# Designing a minibinder against an archaeal Lrp/AsnC regulator

The target was an Lrp/AsnC family transcriptional regulator from a Candidatus Bathyarchaeota archaeon.

Target sequence: MLEHFLSFLCSNQQISRSEGNCLEAYILLNAEPGRIWEVAEATLKIEGVKKAHAVAGQFDAVVYVEFPKMEDLGKIIEKIQHLKGVRGTQTLIAIPPTIRK

Starting binder sequence: DRTDEVRRIVREFREWARRKGYTNVSVEMTVDGSGIVIVNFFYRMTGSREQNREILRKIMEHMGLILKASERNRLKLALILDVLNQ

Here is the predicted structure of the unmutated complex.
Amino acid sequence: MLEHFLSFLCSNQQISRSEGNCLEAYILLNAEPGRIWEVAEATLKIEGVKKAHAVAGQFDAVVYVEFPKMEDLGKIIEKIQHLKGVRGTQTLIAIPPTIRK
Amino acid sequence: DRTDEVRRIVREFREWARRKGYTNVSVEMTVDGSGIVIVNFFYRMTGSREQNREILRKIMEHMGLILKASERNRLKLALILDVLNQ
């Protein structure tokens, strides 16, 4: 039920008042050594997660999410933070409009 | 002033956390030399599941308010969650 509602709201077809379609965010995470790919794959099972990549640098993975409301982002973050092997996350909220090619 | 509105929102979050006795969450606000407002929420998920959900809900509420109060190119806003070795 909730998953259905989230997908529905992200389409912006029923209840948009104003601000555009979906909100977007990037979740940067660090994982226990040896679990980077496992964690990245696990995030893709969470509703709202659209892409995940293992990366080189300060963080171990970057996760791209779409969500209709800030409260939904909080639920996604909680689920990611509770995945086995996640040490910490940093969430960056995308500023509209989405830049496209 | 939009920066003053962000300061007010940050102050309200700090007051809420203080009243609740929550020491595992904080917010830091700075304005750099270019006038960009930088707000970082720091949260260590050390409490009960219900406490963590309450704190995340409040963080999301205030982040949403800050986004509405700010110009899109004059804000850097982040939530940093840390789960220490447990």
């Amino acid at each position: 039920m909730l998953e259905h509602f989230l997908s529905f709201l992200c389409s912006n077809q029923q209840i948009s008042r104003s601000e555009g379609n979906c909100l977007e965010a990037y979740i940067l995470l660090n994982a226990e050594p040896g679990r980077i790919w496992e964690v990245a794959e696990a995030t893709l099972k969470i509703e709202g997660v659209k892409k995940a990549h293992a990366v080189a640098g300060q963080f171990d993975a970057v996760v791209y999410v779409e969500f209709p409301k800030m409260e939904d982002l909080g639920k996604i973050i909680e689920k990611i933070q509770h995945l086995k092997g996640v040490r910490g996350t940093q969430t960056l909220i995308a500023i509209p409009p989405t830049i496209r090619k | 002033d939009r920066t003053d509105e962000v300061r007010r929102i940050v102050r309200e979050f700090r007051e809420w956390a203080r009243r609740k006795g929550y020491t595992n969450v904080s917010v830091e606000m700075t304005v750099d030399g270019s006038g960009i407002v930088i707000v970082n929420f720091f949260y260590r998920m050390t409490g009960s599941r219900e406490q963590n959900r309450e704190i995340l809900r409040k963080i999301m509420e205030h982040m949403g308010l800050i986004l509405k109060a700010s110009e899109r190119n004059r804000l850097k806003l982040a939530l940093i969650l840390d789960v220490l070795n447990q």

All structures and outcomes described here were predicted by computation, and none was measured in an experiment.

## The second helix and the edge strand

The first mutant combined R53K and A78H, and its predicted affinity was about that of the reference, the best design so far and at this point the starting binder. R53, on the binder's second helix, had lain against the target's E78 and formed a salt bridge with it. Lysine kept the packing but lost the bridge. On the binder's third strand, which paired edge to edge with a target strand, A78 had only grazed target Q90, T91 and L92, and histidine did no more than graze T91 and L92. Binder R72 also lost touch with target P97. The salt bridge appeared dispensable in this combination, but neither substitution was kept.

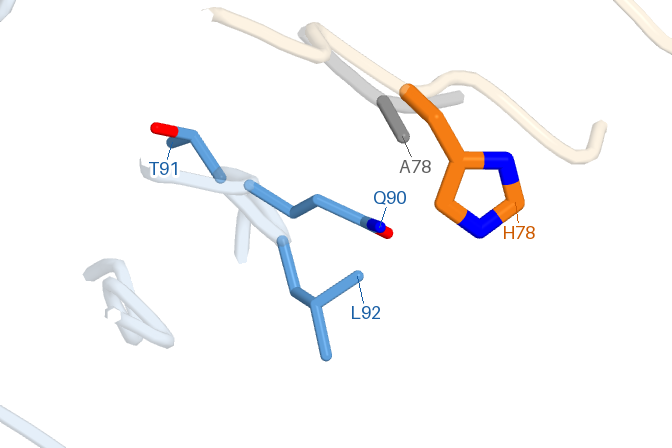
A78H beside target Q90, T91 and L92, with the old side chain in gray, the new one in orange and the target's residues in blue. These views use one predicted model apiece and draw its polar contacts as dashes; the text follows the consensus of the predictions, so the two can differ.

R49Y with A78N was predicted to bind worse. R49, also on the second helix, had formed a salt bridge with target E78 and rested against H82, while A78 had made only glancing contact. The mutant could not be placed on the target with confidence, so its contacts were unknown. Losing a positive charge near the glutamate may have hurt, as may putting asparagine, a poor strand former, into the edge strand.

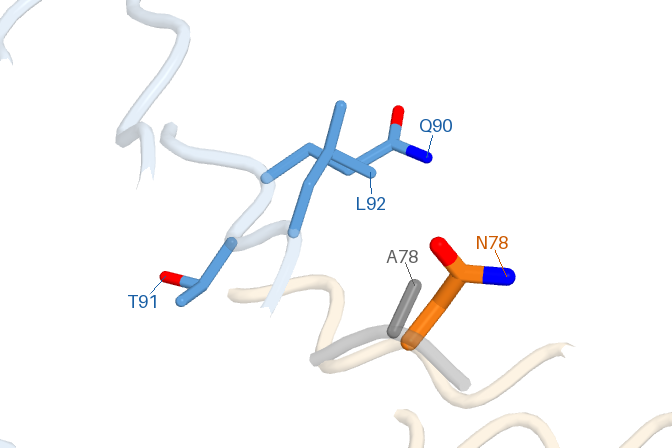
A78N with target Q90, T91 and L92.

The pair M60Y and L67I, both in the second helix, was also expected to reduce affinity. M60 had nestled among target M70, L73, G74 and I77, a largely nonpolar patch on a helix, whereas L67 had just brushed M70 and I93. Again no reliable complex emerged. A flexible methionine can mould itself to such a surface more readily than a rigid tyrosine, though isoleucine's branched side chain is also less comfortable in a helix than leucine.

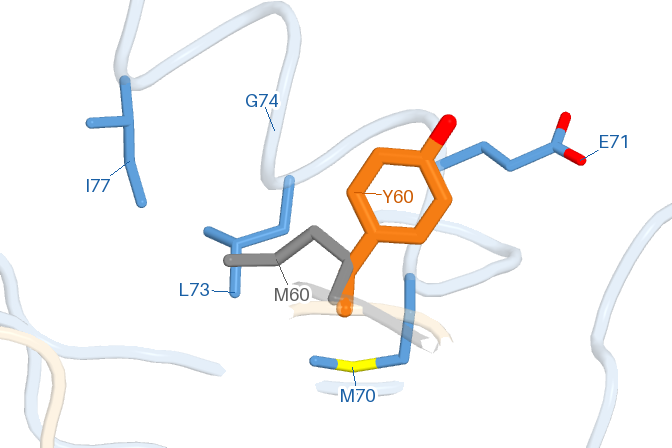
M60Y with target M70, E71, L73, G74 and I77.

K68R and R72E together left predicted affinity essentially unchanged. Binder position 68 had no lasting contact with the target as either lysine or arginine. R72, at the end of the helix, had lain along target I95, P96 and P97 and donated a hydrogen bond to the backbone of P96. Glutamate retained only the contact with I95. Since both shortening the side chain and reversing its charge were tolerated, these peripheral contacts probably contributed little. The reference stayed the same.

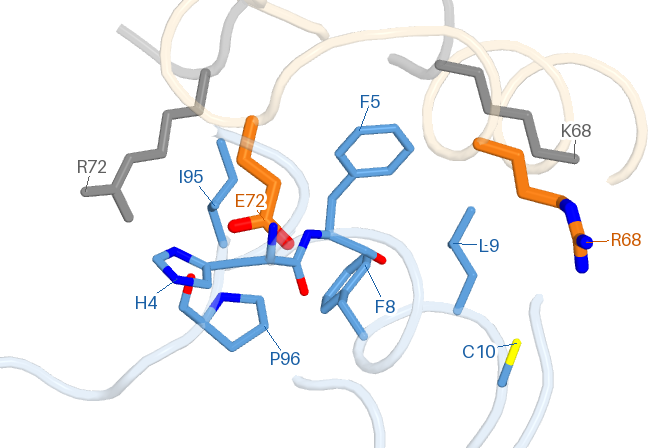
R72E and K68R, with target residues including F5, F8, L9, I95 and P96.

## The nonpolar face between helix and strand

L67K with L79A brought a large predicted loss. L67 had sat at the fringe of target M70 and I93, and L79, in the edge strand, had been hydrogen bonded backbone to backbone with target T91. No dependable pose was found for the mutant. Alanine can make the same backbone bonds, but it favors strands less and fills less space, and lysine brought a charge close to nonpolar target residues. Either change could have undermined the surface that the helix and strand presented together.

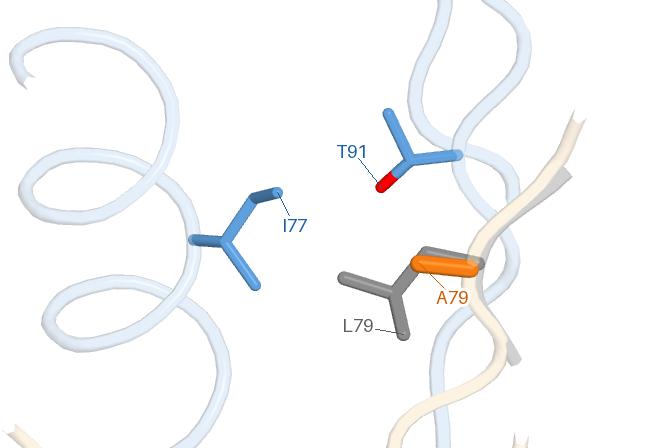
L79A with target I77 and T91, the mutant superimposed on the reference pose.

Substituting M63K and L75E was likewise predicted to be severely damaging. Binder M63 had packed against target I93, and L75, in the loop before the edge strand, had lightly touched I95. This mutant also lacked a trustworthy pose. Both substitutions put a charge where a hydrophobic side chain had faced an isoleucine, so the cost of shedding water without finding a polar partner was a plausible cause.

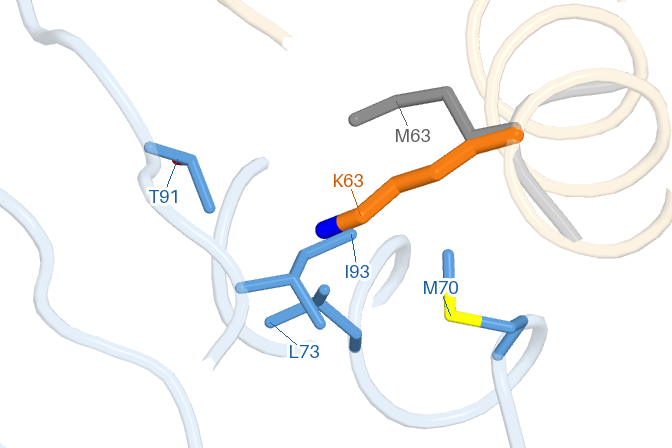
M63K with target M70, L73, T91 and I93, the mutant superimposed on the reference pose.

For M60F with L81I, predicted affinity was lower. M60 had occupied the patch around target G74, and L81 had packed against target Q81 while its backbone paired with T89. The binding mode became uncertain, leaving no new contacts to inspect. Both aromatic replacements of M60 had now accompanied a loss, which suggested that a ring fitted poorly there, although neither was tested alone.

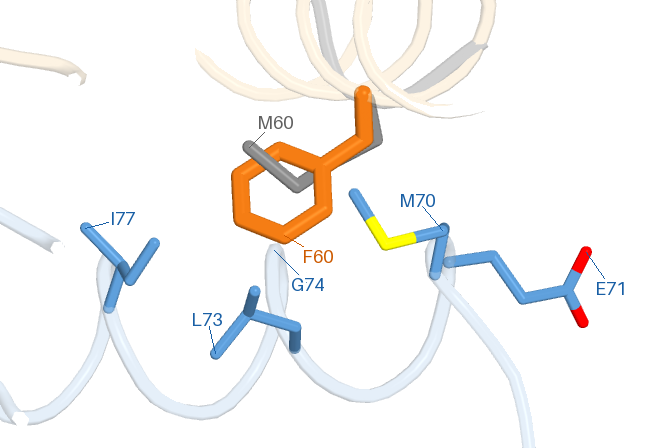
M60F with target M70, E71, L73, G74 and I77, the mutant superimposed on the reference pose.

G64D combined with R72E was predicted to be tolerated, with no clear gain. In the second helix, G64 had scarcely reached target M70, and aspartate now lay against it. E72 again held on to I95 while giving up the prolines and the hydrogen bond. An acid beside a methionine offers little chemical complementarity, which may be why the added contact brought no evident benefit. The starting binder remained the reference.

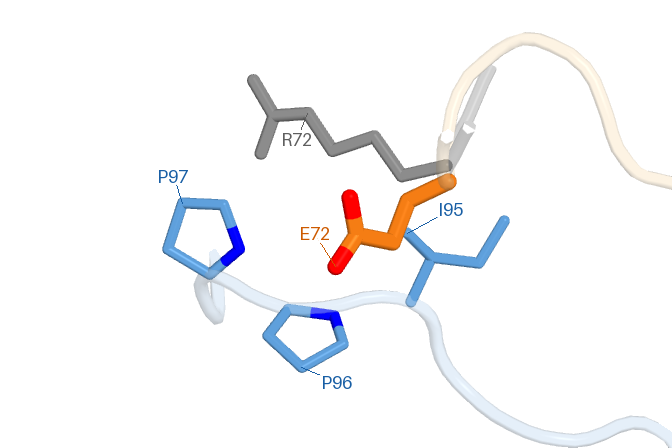
R72E with target I95, P96 and P97.

## The strand pairing and its two ends

N40R with N85G was expected to enhance affinity greatly. Neither asparagine had made a steady contact. R40, on the binder's second strand, only skimmed target Q90, while G85, just past the edge strand, formed a backbone hydrogen bond with target R87. The larger event was a shift of the whole binder. Its L79 now paired with target I93 instead of T91, L81 with T91 instead of T89, and V83 with T89 instead of R87, a slide of two residues that preserves which way the side chains face.

Binder M63 also gained contact with target M70, and L77 with I95, whereas R49 came off H82 and R72 lost its hold on I95 and the P96 backbone. The longer strand pairing may have accounted for the predicted gain, but which substitution prompted it was unresolved. Both were carried into the new reference.

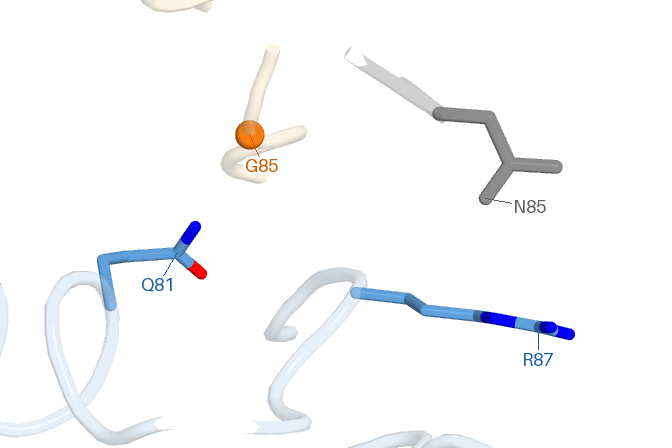
N85G with target Q81 and R87, the two binders superimposed.

Adding E71L and L77F gave a further predicted gain. Binder E71, near the end of the second helix, had found no stable partner, but leucine packed against target P96. At the start of the edge strand, phenylalanine took over the contact that L77 had made with I95. M63 lost its contact with M70. A proline ring and an isoleucine both suit nonpolar partners, so better coverage of this corner was a reasonable explanation, though the credit could not be divided. This mutant became the reference.

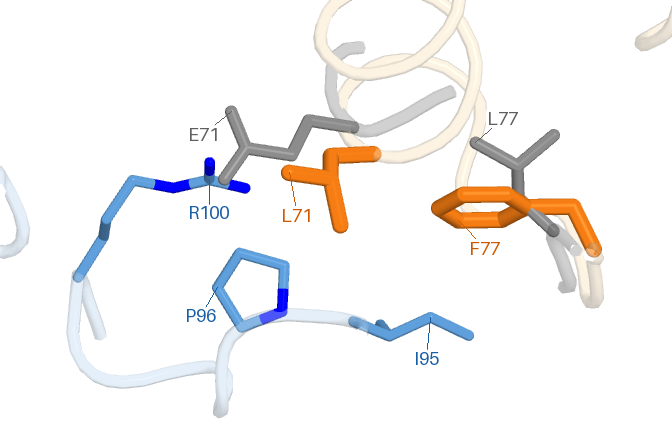
E71L and L77F with target I95, P96 and R100.

The mutant carrying L71E and L81F was predicted to bind worse. Restoring glutamate at binder position 71 exchanged the contact with P96 for one with target I99. F81 kept the backbone bond to T91 and reached target I77, and M63 regained M70. The extra contacts therefore did not translate into higher predicted affinity. Uncovering P96 may have been costly, or the ring may have crowded the middle of the interface.

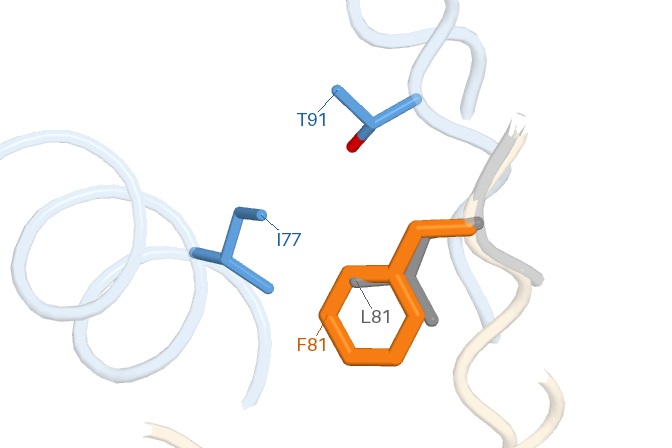
L81F with target I77 and T91.

## The rim of the interface

With L67Y and L84K, predicted affinity hardly moved. Binder L67 had been only loosely in touch with target L23, I93 and P96, and tyrosine packed against all of them as well as M70. At the far end of the edge strand, lysine grazed target Q81, R87 and G88 just as L84 had. Position 67 evidently had room for a ring, but the contacts did not explain why filling it brought no benefit. Neither change was retained.

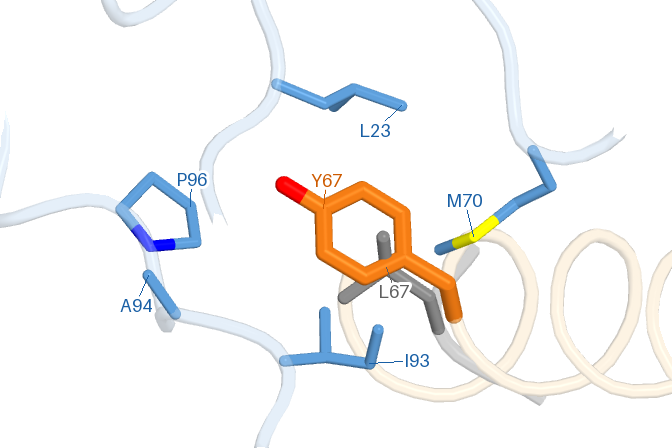
L67Y with target L23, M70, I93, A94 and P96.

L65K paired with L67Y was also predicted to be neutral. Position 65, on the second helix, stayed clear of the target with either side chain, and Y67 again settled against target L23, M70, I93 and P96. The same outcome with a different partner made it less likely that L84K had been masking a gain from the tyrosine. The reference was unchanged.

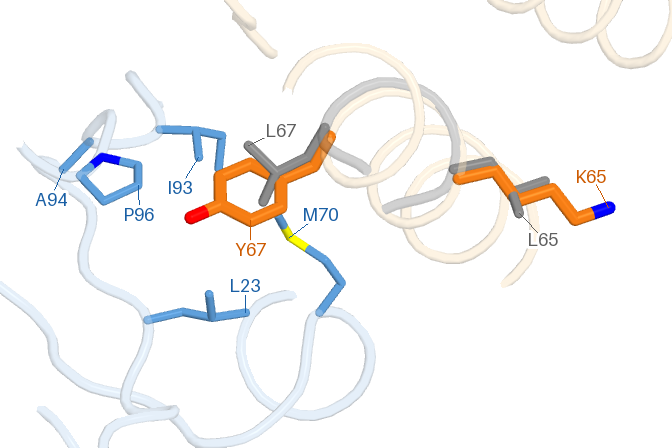
L67Y and L65K, with target L23, M70, I93, A94 and P96.

L71K and G85N were expected to leave affinity about where it was. Lysine still packed on target P96, presumably through the hydrocarbon part of its side chain. N85 kept the backbone pairing with R87, packed against target Q81, and added hydrogen bonds to Q81 and to the backbones of Q81 and V86. Such exposed bonds compete with water and often yield little. Glycine was thus not needed to hold the shifted pairing in this background, which hinted at a role for R40 without establishing one. The mutant was not carried forward.

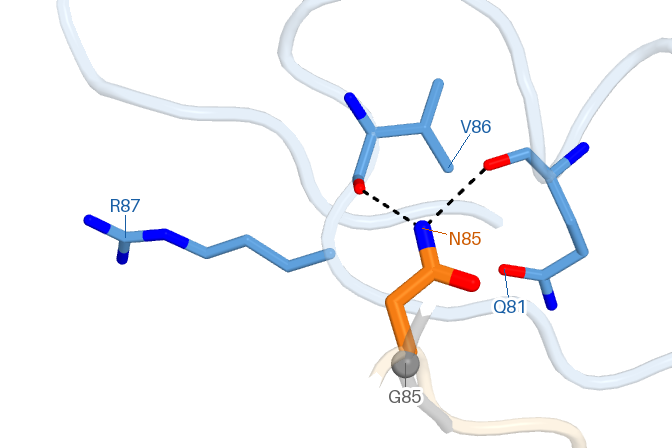
G85N with target Q81, V86 and R87.

## Side chains along the paired strand

M63F with V83N was predicted to be damaging. In the helix, F63 kept methionine's contact with target I93 and added M70, while binder M60 gained I77. In the strand, N83 preserved valine's packing on target Q81 and its backbone bond with T89, but the nearby bond between G85 and target R87 disappeared. Replacing a strand-favoring valine with asparagine may have frayed that end, although a poor fit of the phenylalanine could not be excluded.

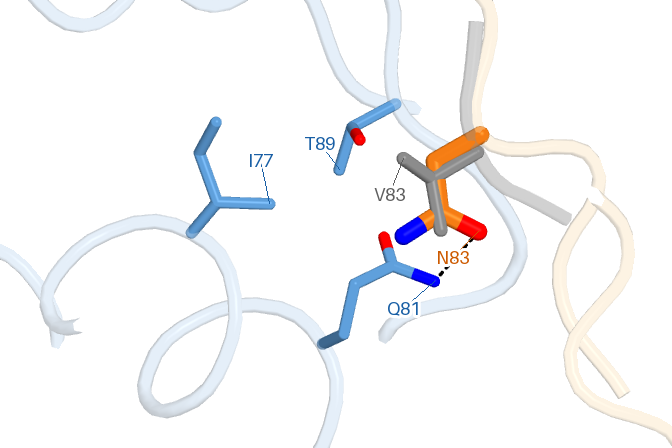
V83N with target I77, Q81 and T89.

For R40Y with L79N, predicted affinity was far lower. L79 had both packed on target I93 and paired with its backbone, whereas asparagine made no persistent contact, and the binder adopted a different pose. Y40 lay against target L92, where arginine had only skimmed Q90. Both mutants that removed L79 suffered large predicted losses, consistent with a need for a sizeable hydrophobic residue there. Here, however, the loss of R40 might also have contributed.

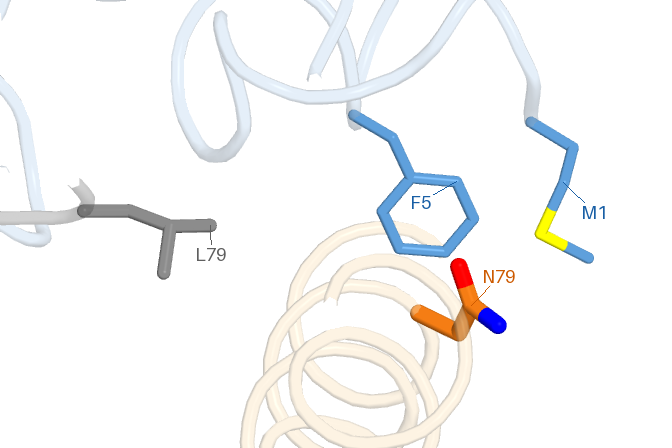
L79N with target M1 and F5, the two binders superimposed.

## What the target asks of a binder

The best design carried N40R, E71L, L77F and N85G. It was predicted to bind far better than the starting binder, with a confidently modelled interface.

Final binder sequence: DRTDEVRRIVREFREWARRKGYTNVSVEMTVDGSGIVIVRFFYRMTGSREQNREILRKIMEHMGLILKASLRNRLKFALILDVLGQ

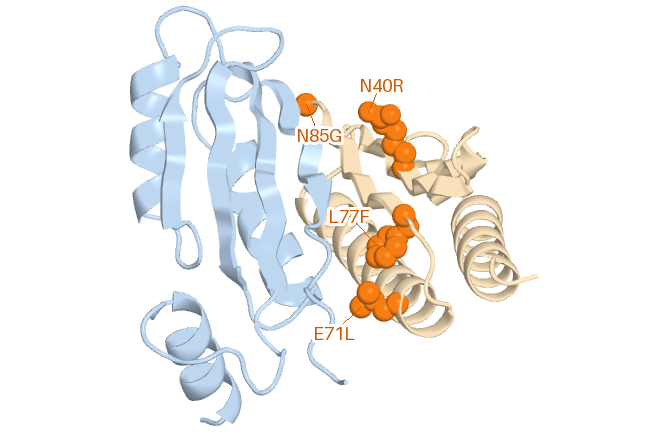
The whole final complex, with the target in pale blue, the binder in pale orange and the side chains that differ from the start as orange spheres.

The predictions favored extending the target's sheet, with binder L79, L81, V83 and G85 paired to target I93, T91, T89 and R87. Nonpolar side chains suited this strand: leucine at 79 and 81, valine at 83 against target Q81, and I80 against Q90 and L92. Binder D82 added a hydrogen bond to Q90. R40 arrived with this register and was worth keeping despite its slight contact.

Along the second helix, the favored design had aliphatic L56 against target G74 and E78, and flexible methionines at 60, against M70, L73 and G74, and at 63, against I93. At one end, binder R53 paired with target E78, a bridge that seemed optional, and R49 hydrogen bonded to H82. At the other, F77 covered target I95, and P96 was served by the hydrocarbon of either leucine or lysine at binder position 71.

The changes to avoid, each seen only alongside another substitution, were rings at binder positions 60, 63 and 81, lysine at 63 or 67, glutamate at 71 or 75, alanine or asparagine at 79, and asparagine at 83. Positions 64, 65, 68, 72 and 84 accepted charged residues. Overall, the predictions favored a long, intact strand pairing with snug nonpolar packing beside it, and gave little reward for extra contacts at the rim.